User: The target is a plasmid stabilization protein from Cyanophyceae: MRRYIISVPALQDLQEIIDYFAQTNVETGDKFINKFDAWCQKLRSFPAIGKRYNGVYPGLRGVLIDEYIMFYRVTDDLVEIVRIVHGKRDLLSLFQ
The starting nanobody is: EVQLVESGGGLVQAGGSLRLSCVASGITISKRIMAWYRQPPGNERDWVATILKSFTFYADSVKGRFTVSRDNAKNTLYLQMNSLEPEDTATYYCWDGKSNIWGQGTLVTVSS

The predicted pose of the binder on its target:
């Protein structure tokens, strides 16, 4: 089982998502956080489960949480959560 | 202006405990993502723990030993560190997710 870390940009993304839900539906925000945590735990055992996004950035993978994509990278010992972005965003511009 | 000031660091023996504090000004810490990071001597800054709302997340190396919490009335973030190991020796930094502001850090040294 690999270790995981959450990058600063991913935490900033999470802050923006939670701010959005705080203005619309607090319960939805709490459920989003639970799904995020559950995915972090699952990726430790099954790091290859996410869709490949090599066209966006080499080695990038992602899983869906509601309308958002949780992007991560995998190394021998580590799963790094790198971004959490809305699926309709211009994904290529995020990694420029 | 956002300012974060850490305190509570010091020299402690392996197996000991410390509580770090991060007093915030210029923001209200409630409902914000706040985190602790640490920088071991000669190394990169590593993620330690995150608190958001009532949820907490921990690096595997500290899970079960460290507890992040906050006191909204005192506008203060805490890191309770138990069962300290020499590998926990680092400068510990408080971070505010919304402003992306870092504190100046507080040194923790764990002797064997």
């Amino acid at each position: 089982m690999r270790r995981y870390i959450i990058s600063v940009p991913a935490l900033q993304d999470l802050q923006e998502i939670i701010d959005y839900f705080a203005q619309t539906n607090v319960e939805t925000g709490d459920k989003f956080i639970n799904k995020f945590d559950a995915w972090c735990q699952k990726l430790r055992s099954f790091p290859a489960i996410g869709k490949r996004y090599n066209g966006v950035y080499p080695g990038l993978r992602g899983v869906l949480i509601d309308e958002y994509i949780m992007f991560y990278r995998v190394t021998d010992d580590l799963v790094e959560i790198v971004r959490i972005v809305h699926g309709k965003r211009d994904l290529l511009s995020l990694f420029q | 202006e956002v300012q974060l000031v850490e305190s509570g660091g010091g020299l402690v023996q392996a197996g000991g405990s410390l509580r770090l504090s991060c007093v915030a000004s210029g923001i209200t810490i409630s409902k914000r993502i706040m985190a602790w990071y640490r920088q071991p001597p000669g190394n990169e800054r590593d993620w330690v723990a995150t608190i958001l709302k009532s949820f907490t997340f921990y690096a595997d190396s500290v899970k079960g030993r460290f507890t992040v919490s906050r006191d909204n009335a005192k506008n203060t973030l805490y890191l309770q560190m138990n069962s300290l190991e020499p590998e926990d020796t680092a400068t510990y930094y408080c971070w505010d997710g919304k402003s992306n502001i870092w504190g100046q850090g507080t040194l923790v040294t764990v002797s064997s």
How does it sit?

Advisor: All structures and outcomes here are computed, with no experiment behind them. Numbering runs sequentially along each chain.

The binder's Ile33 in CDR1 and Trp95 in CDR3 rest on the target helix spanning Val8 to Asp19. CDR2 reaches a second helix, around target Asp30 to Asp37, while framework Trp47 covers the target's Tyr4–Ile6 strand. Binder Lys53, Asp60 and Lys98 form salt bridges with target Asp30, Arg44 and Asp19, respectively.

User: How would you classify Asn100→Ser in CDR3: affinity-enhancing, affinity-reducing or neutral?

Advisor: Neutral, by prediction. Asparagine only grazes target Val8 and Gln12. Serine makes a hydrogen bond to Gln12, but that brings no evident advantage, so the starting design remains the current lead.

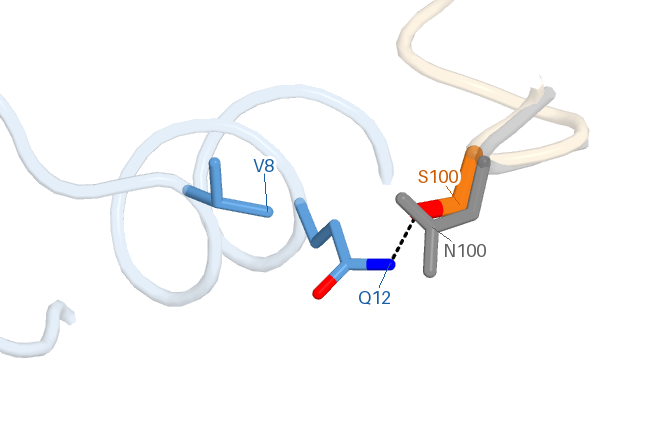
Asn100→Ser beside target Val8 and Gln12, with the old side chain gray, the new one orange and target residues blue. These views use one predicted model apiece and draw its polar contacts as dashes; only those that persist from model to model count as bonds in the text.

User: Would Tyr58→Phe in CDR2 make the binder better?

Advisor: Probably not; predicted binding looks unchanged. Either ring just brushes target Tyr4, so the hydroxyl seems to contribute little. Tyr58 stays.

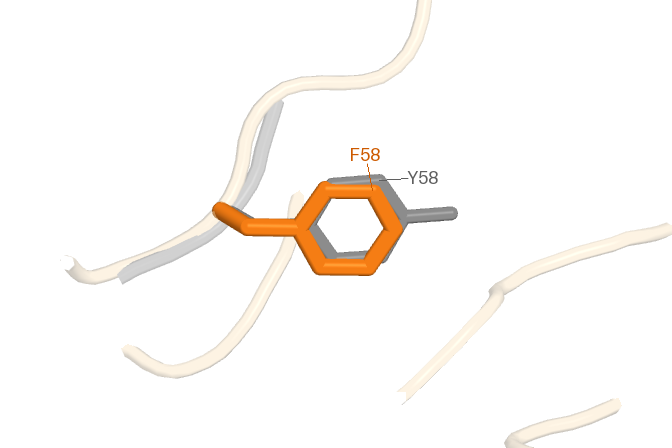
Tyr58→Phe, with no target residue close enough to draw.

User: Is the binder improved by Ser54→Arg in CDR2?

Advisor: It appears so in the predictions. Serine has no lasting contact with the target, whereas the long, positive arginine reaches target Asp30 and forms a salt bridge. That added pairing plausibly explains the gain, and this variant becomes the current lead.

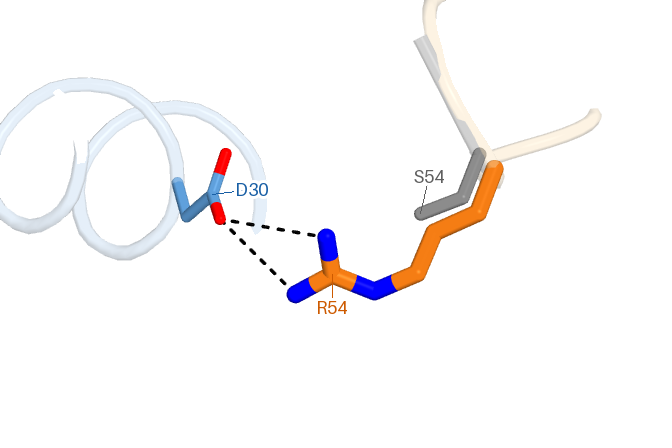
Ser54→Arg with target Asp30.

User: Does Phe55→Leu, next door, bind worse than the current lead?

Advisor: Yes, it is predicted to be worse. Phenylalanine lies against target Ile33 and Asn34, while leucine keeps only Ile33. The binder also loses Arg54's salt bridge, and its Lys63 comes near the like-charged target Arg44. Reduced contact with nothing in return may be the cost, and Phe55 stays.

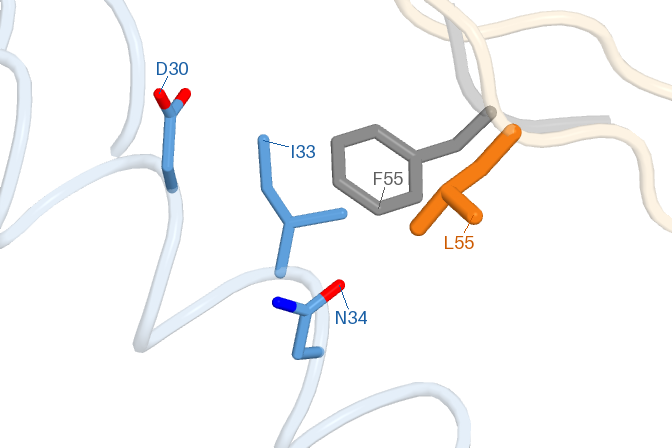
Phe55→Leu with target Asp30, Ile33 and Asn34.

User: How would you classify Phe55→Lys?

Advisor: Predicted neutral. Lysine also keeps target Ile33 and gives up Asn34, and Arg54's bridge again disappears. However, it forms its own salt bridge with target Asp37, which may supply the compensation leucine lacks. Contact with target Leu11 also shifts from binder Ile33 to Thr50. The swap is not kept.

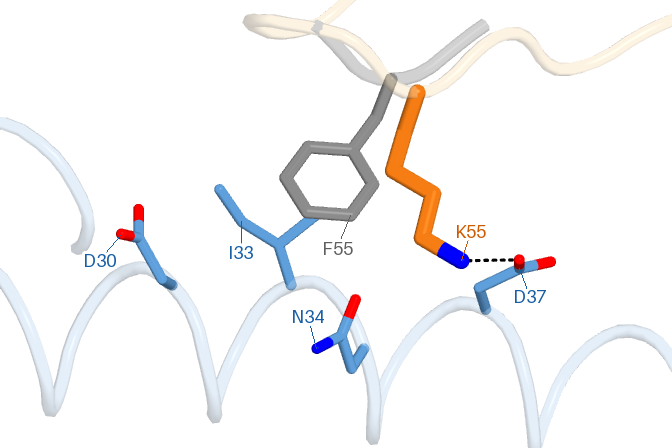
Phe55→Lys with target Asp30, Ile33, Asn34 and Asp37.

User: Would Lys53→Arg in CDR2 help?

Advisor: Probably not; the modelled affinity is about the same. Both positive side chains pair with target Asp30. Arginine adds a hydrogen bond to the backbone of target Val26 without apparent benefit, so Lys53 stays.

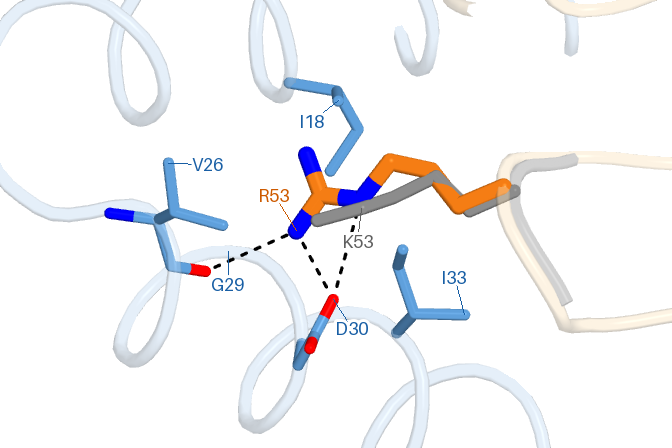
Lys53→Arg with target Ile18, Val26, Gly29, Asp30 and Ile33.

User: Does Ile33→Val in the binder's CDR1 improve it?

Advisor: It appears so, going by the prediction. Valine retains the packing against target Leu11 and Gln15 and the backbone hydrogen bond to Gln15, but lets go of Leu14, as does binder Leu52. Meanwhile, binder Thr50 gains contact with target Leu11, and Lys53 with target Ile18. The smaller side chain may let its neighbours settle more closely, though the contacts leave that uncertain. Val33 joins Arg54 in the current lead.

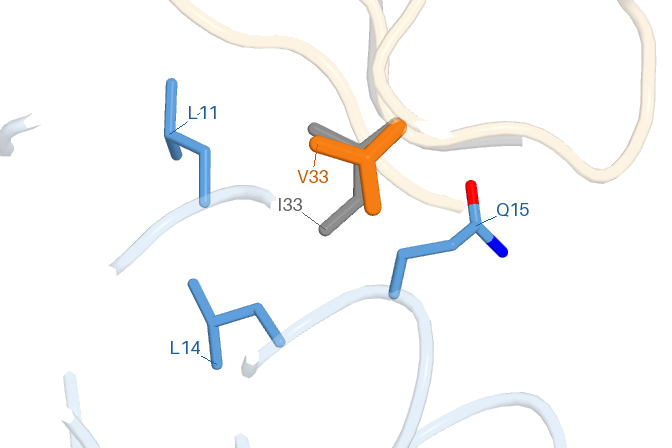
Binder Ile33→Val with target Leu11, Leu14 and Gln15.

User: Is Leu52→Asn in CDR2 worse than the current lead?

Advisor: Yes, far worse by prediction. Leucine nestles against target Ile18 and Ile33, and with asparagine no reliable binding arrangement emerges. A polar amide is probably a poor match for this hydrophobic patch. Leu52 stays.

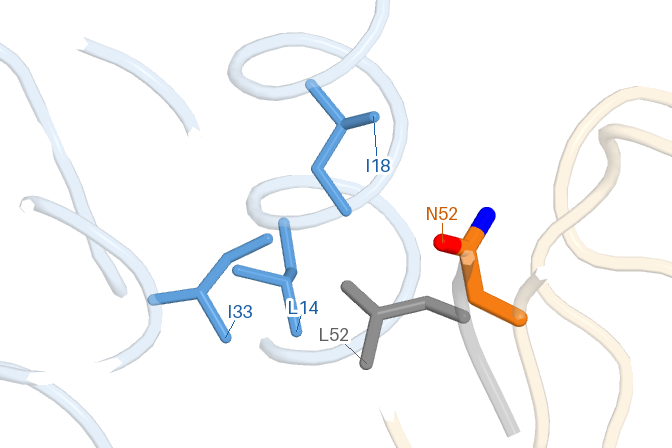
Leu52→Asn with target Leu14, Ile18 and Ile33.

User: Which class does Gly97→Ala in CDR3 fall into?

Advisor: Affinity-enhancing, as modelled. Glycine only skims target Gln12 and Gln15, whereas alanine packs against Gln12 and makes a backbone hydrogen bond to it. Binder Lys31 also gains a backbone hydrogen bond to target Gln15, and Val33 reaches target Leu14. The methyl group may fill a small gap and steady the loop. The current lead now carries Ile33→Val/Ser54→Arg/Gly97→Ala.

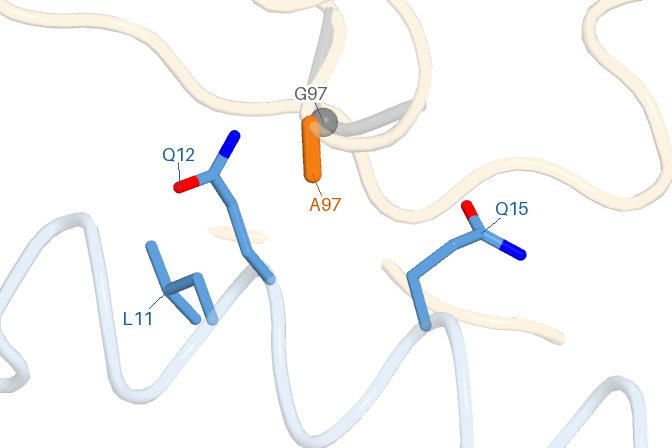
Gly97→Ala with target Leu11, Gln12 and Gln15.

User: Would Lys53→Arg make this version better?

Advisor: Probably not; the prediction again looks unchanged. Both residues form the salt bridge with target Asp30, suggesting that either source of positive charge serves. Lys53 remains.

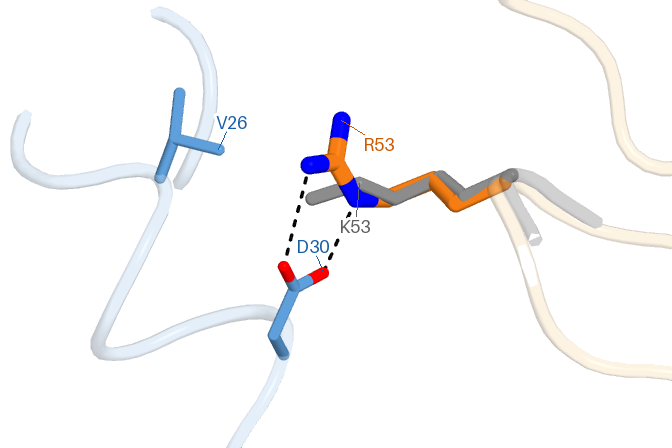
Lys53→Arg with target Val26 and Asp30.

User: Is the binder improved by Trp95→Tyr in CDR3?

Advisor: It appears not; predicted binding holds level. Tyrosine keeps tryptophan's contacts with target Val8 and Leu11, and replaces packing on Gln12 with a hydrogen bond. Binder Tyr37 gains a hydrogen bond to the target's Ile6 backbone, and both Tyr37 and Ala97 now touch target Leu11. However, the hydrogen bonds from binder Asp60 to target Tyr4 and from Ala97 to target Gln12 disappear. These changes seem to cancel, and Trp95 stays.

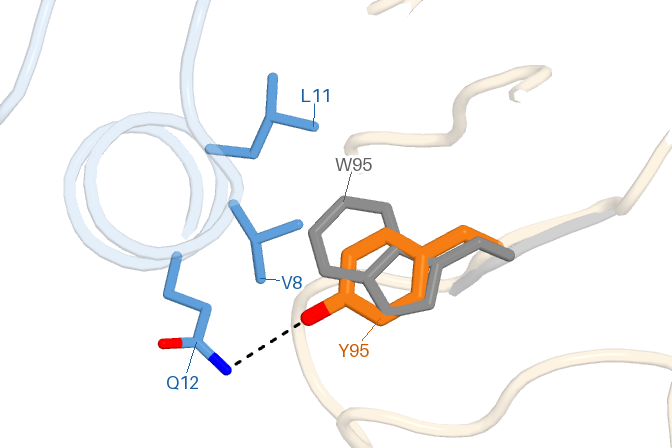
Trp95→Tyr with target Val8, Leu11 and Gln12.

User: With Val33 and Ala97 in place, is Phe55→Leu worse than the current lead?

Advisor: Yes, it is again predicted to bind less well. The ring here spans target Asp30, Ile33 and Asn34, while leucine reaches only Ile33. The binder also loses Arg54's salt bridge, Lys31's hydrogen bond to target Gln15 and Phe57's contact with target Ile33. The ring may help seat the surrounding loop, and it stays.

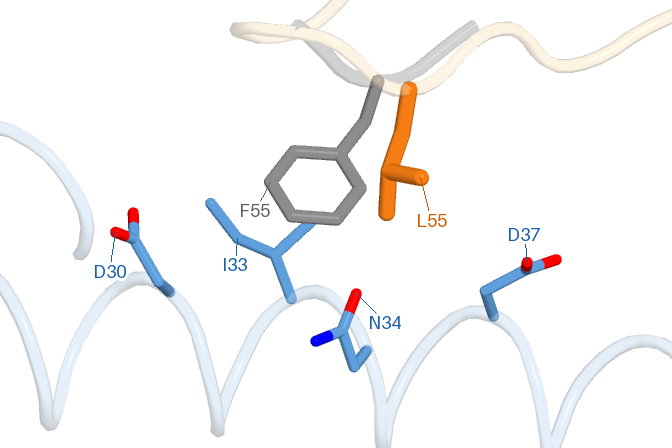
Phe55→Leu with target Asp30, Ile33, Asn34 and Asp37.

User: How would you classify Tyr58→Trp?

Advisor: Neutral in the predictions. Even this larger ring makes only glancing contact with target Tyr4, so the position appears peripheral. The current lead keeps Tyr58.

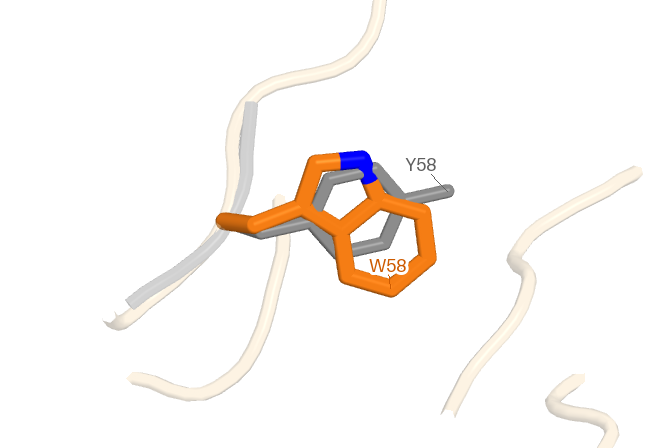
Tyr58→Trp, with no target residue near enough to show.

User: Would Arg54→His make the binder better?

Advisor: Probably not; computed binding looks about the same. Histidine only brushes target Asp30, giving up the salt bridge, and binder Val33 loses target Leu14. The contacts don't explain why this is tolerated, but it means the bridge may be only part of arginine's advantage over serine. Arg54 stays.

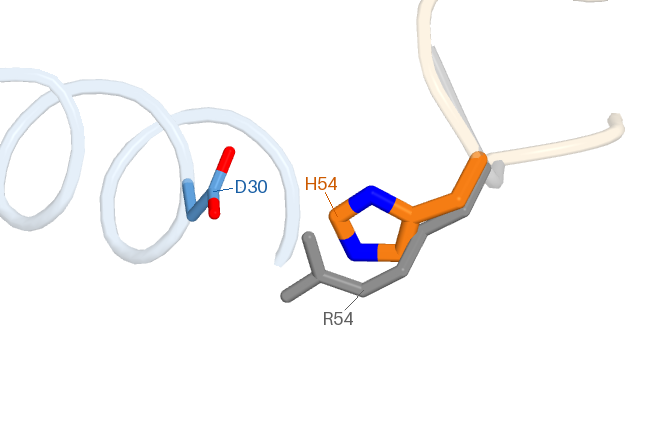
Arg54→His with target Asp30.

User: Is the binder improved by Ala97→Tyr?

Advisor: It appears not; predicted binding worsens sharply. The binder adopts a different pose, and position 97 leaves target Gln12. Tyrosine instead lies against target Ile18, Phe21, Ala22, Val26 and Gly29, with a hydrogen bond to the Val26 backbone. The ring is probably too bulky for alanine's spot, so these contacts come at the expense of the original fit. Ala97 stays.

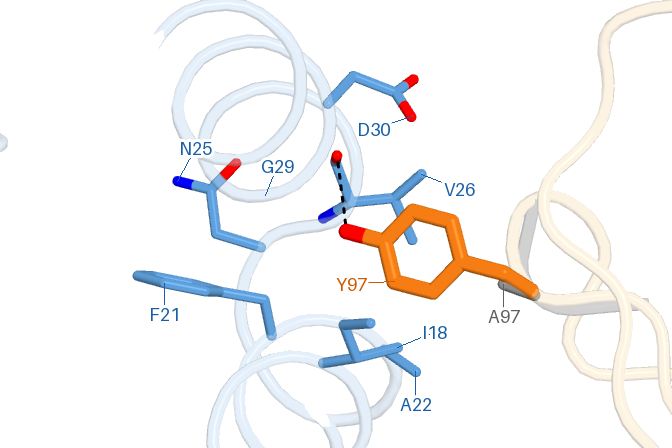
Ala97→Tyr, with the old binder laid onto the new pose, beside target Ile18, Phe21, Ala22, Asn25, Val26, Gly29 and Asp30.

User: Is Phe57→Tyr in CDR2 worse than the current lead?

Advisor: Yes, the prediction is worse. Phenylalanine sits among target Ile6, Ile33, Phe36 and Asp37. Tyrosine trades Ile33 for Cys40 and hydrogen-bonds to Asp37. Binder Leu52 and Phe55 gain contacts with target Phe36 and Asp37, respectively, while Arg54 exchanges its salt bridge for a hydrogen bond to target Asn34. In CDR1, Lys31 loses its bond to target Gln15, and Val33 loses target Leu14. Accommodating the hydroxyl seems to shift the binder unfavourably, so Phe57 stays.

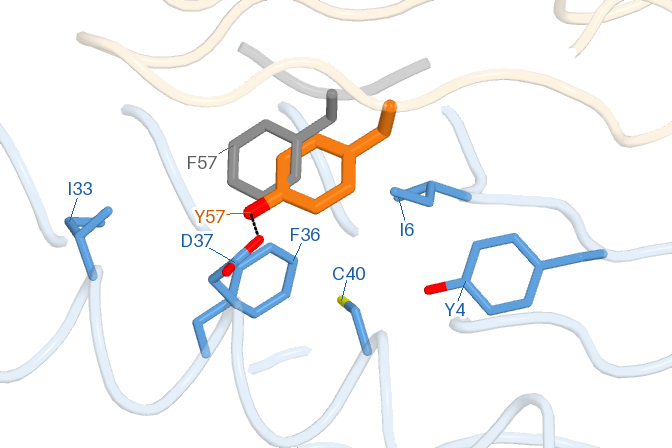
Phe57→Tyr with target Tyr4, Ile6, Ile33, Phe36, Asp37 and Cys40.

User: Which design comes out best overall?

Advisor: The one carrying Ile33→Val/Ser54→Arg/Gly97→Ala. It is predicted to bind far better than the start, with a confidently modelled interface.

Its sequence is: EVQLVESGGGLVQAGGSLRLSCVASGITISKRVMAWYRQPPGNERDWVATILKRFTFYADSVKGRFTVSRDNAKNTLYLQMNSLEPEDTATYYCWDAKSNIWGQGTLVTVSS

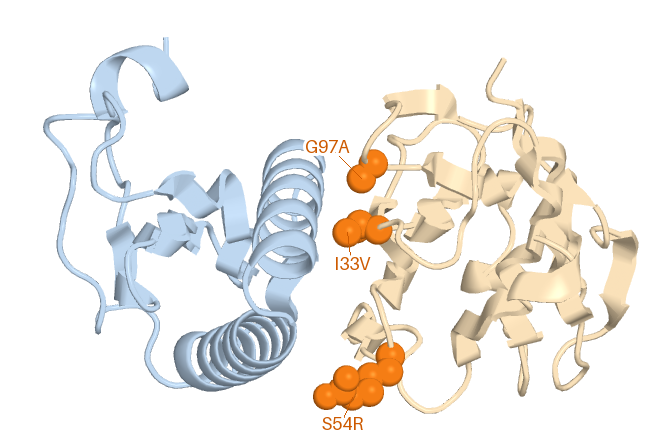
The whole final complex, with the target pale blue, the binder pale orange and the side chains that differ from the start as orange spheres.

User: What does this target want from a binder?

Advisor: The predictions favor hydrophobic coverage of its two helices and adjoining strand. Binder Leu52 covers target Ile18 and Ile33, Phe57 sits by target Ile6, Ile33 and Phe36, and Phe55 lies along the Asp30–Asn34 stretch. Against the helix bearing target Val8, Leu11, Gln12 and Gln15, they favor a compact valine at binder position 33, alanine at 97 and an aromatic ring, tryptophan or tyrosine, at 95.

Near target Asp30, lysine or arginine suits binder position 53, and arginine beats serine at 54, where histidine does about as well as arginine. Binder Trp47 on the strand and the salt bridges from Asp60 and Lys98 persist in the final design, though no step tests them. Positions 58 and 100 seem indifferent to the swaps tried.

The predictions disfavor a polar amide at 52, a bulky ring at 97, an added hydroxyl at 57 and leucine at 55, although lysine is tolerated there. An extra hydrogen bond alone is no assurance of better predicted binding, especially when it disturbs the surrounding fit.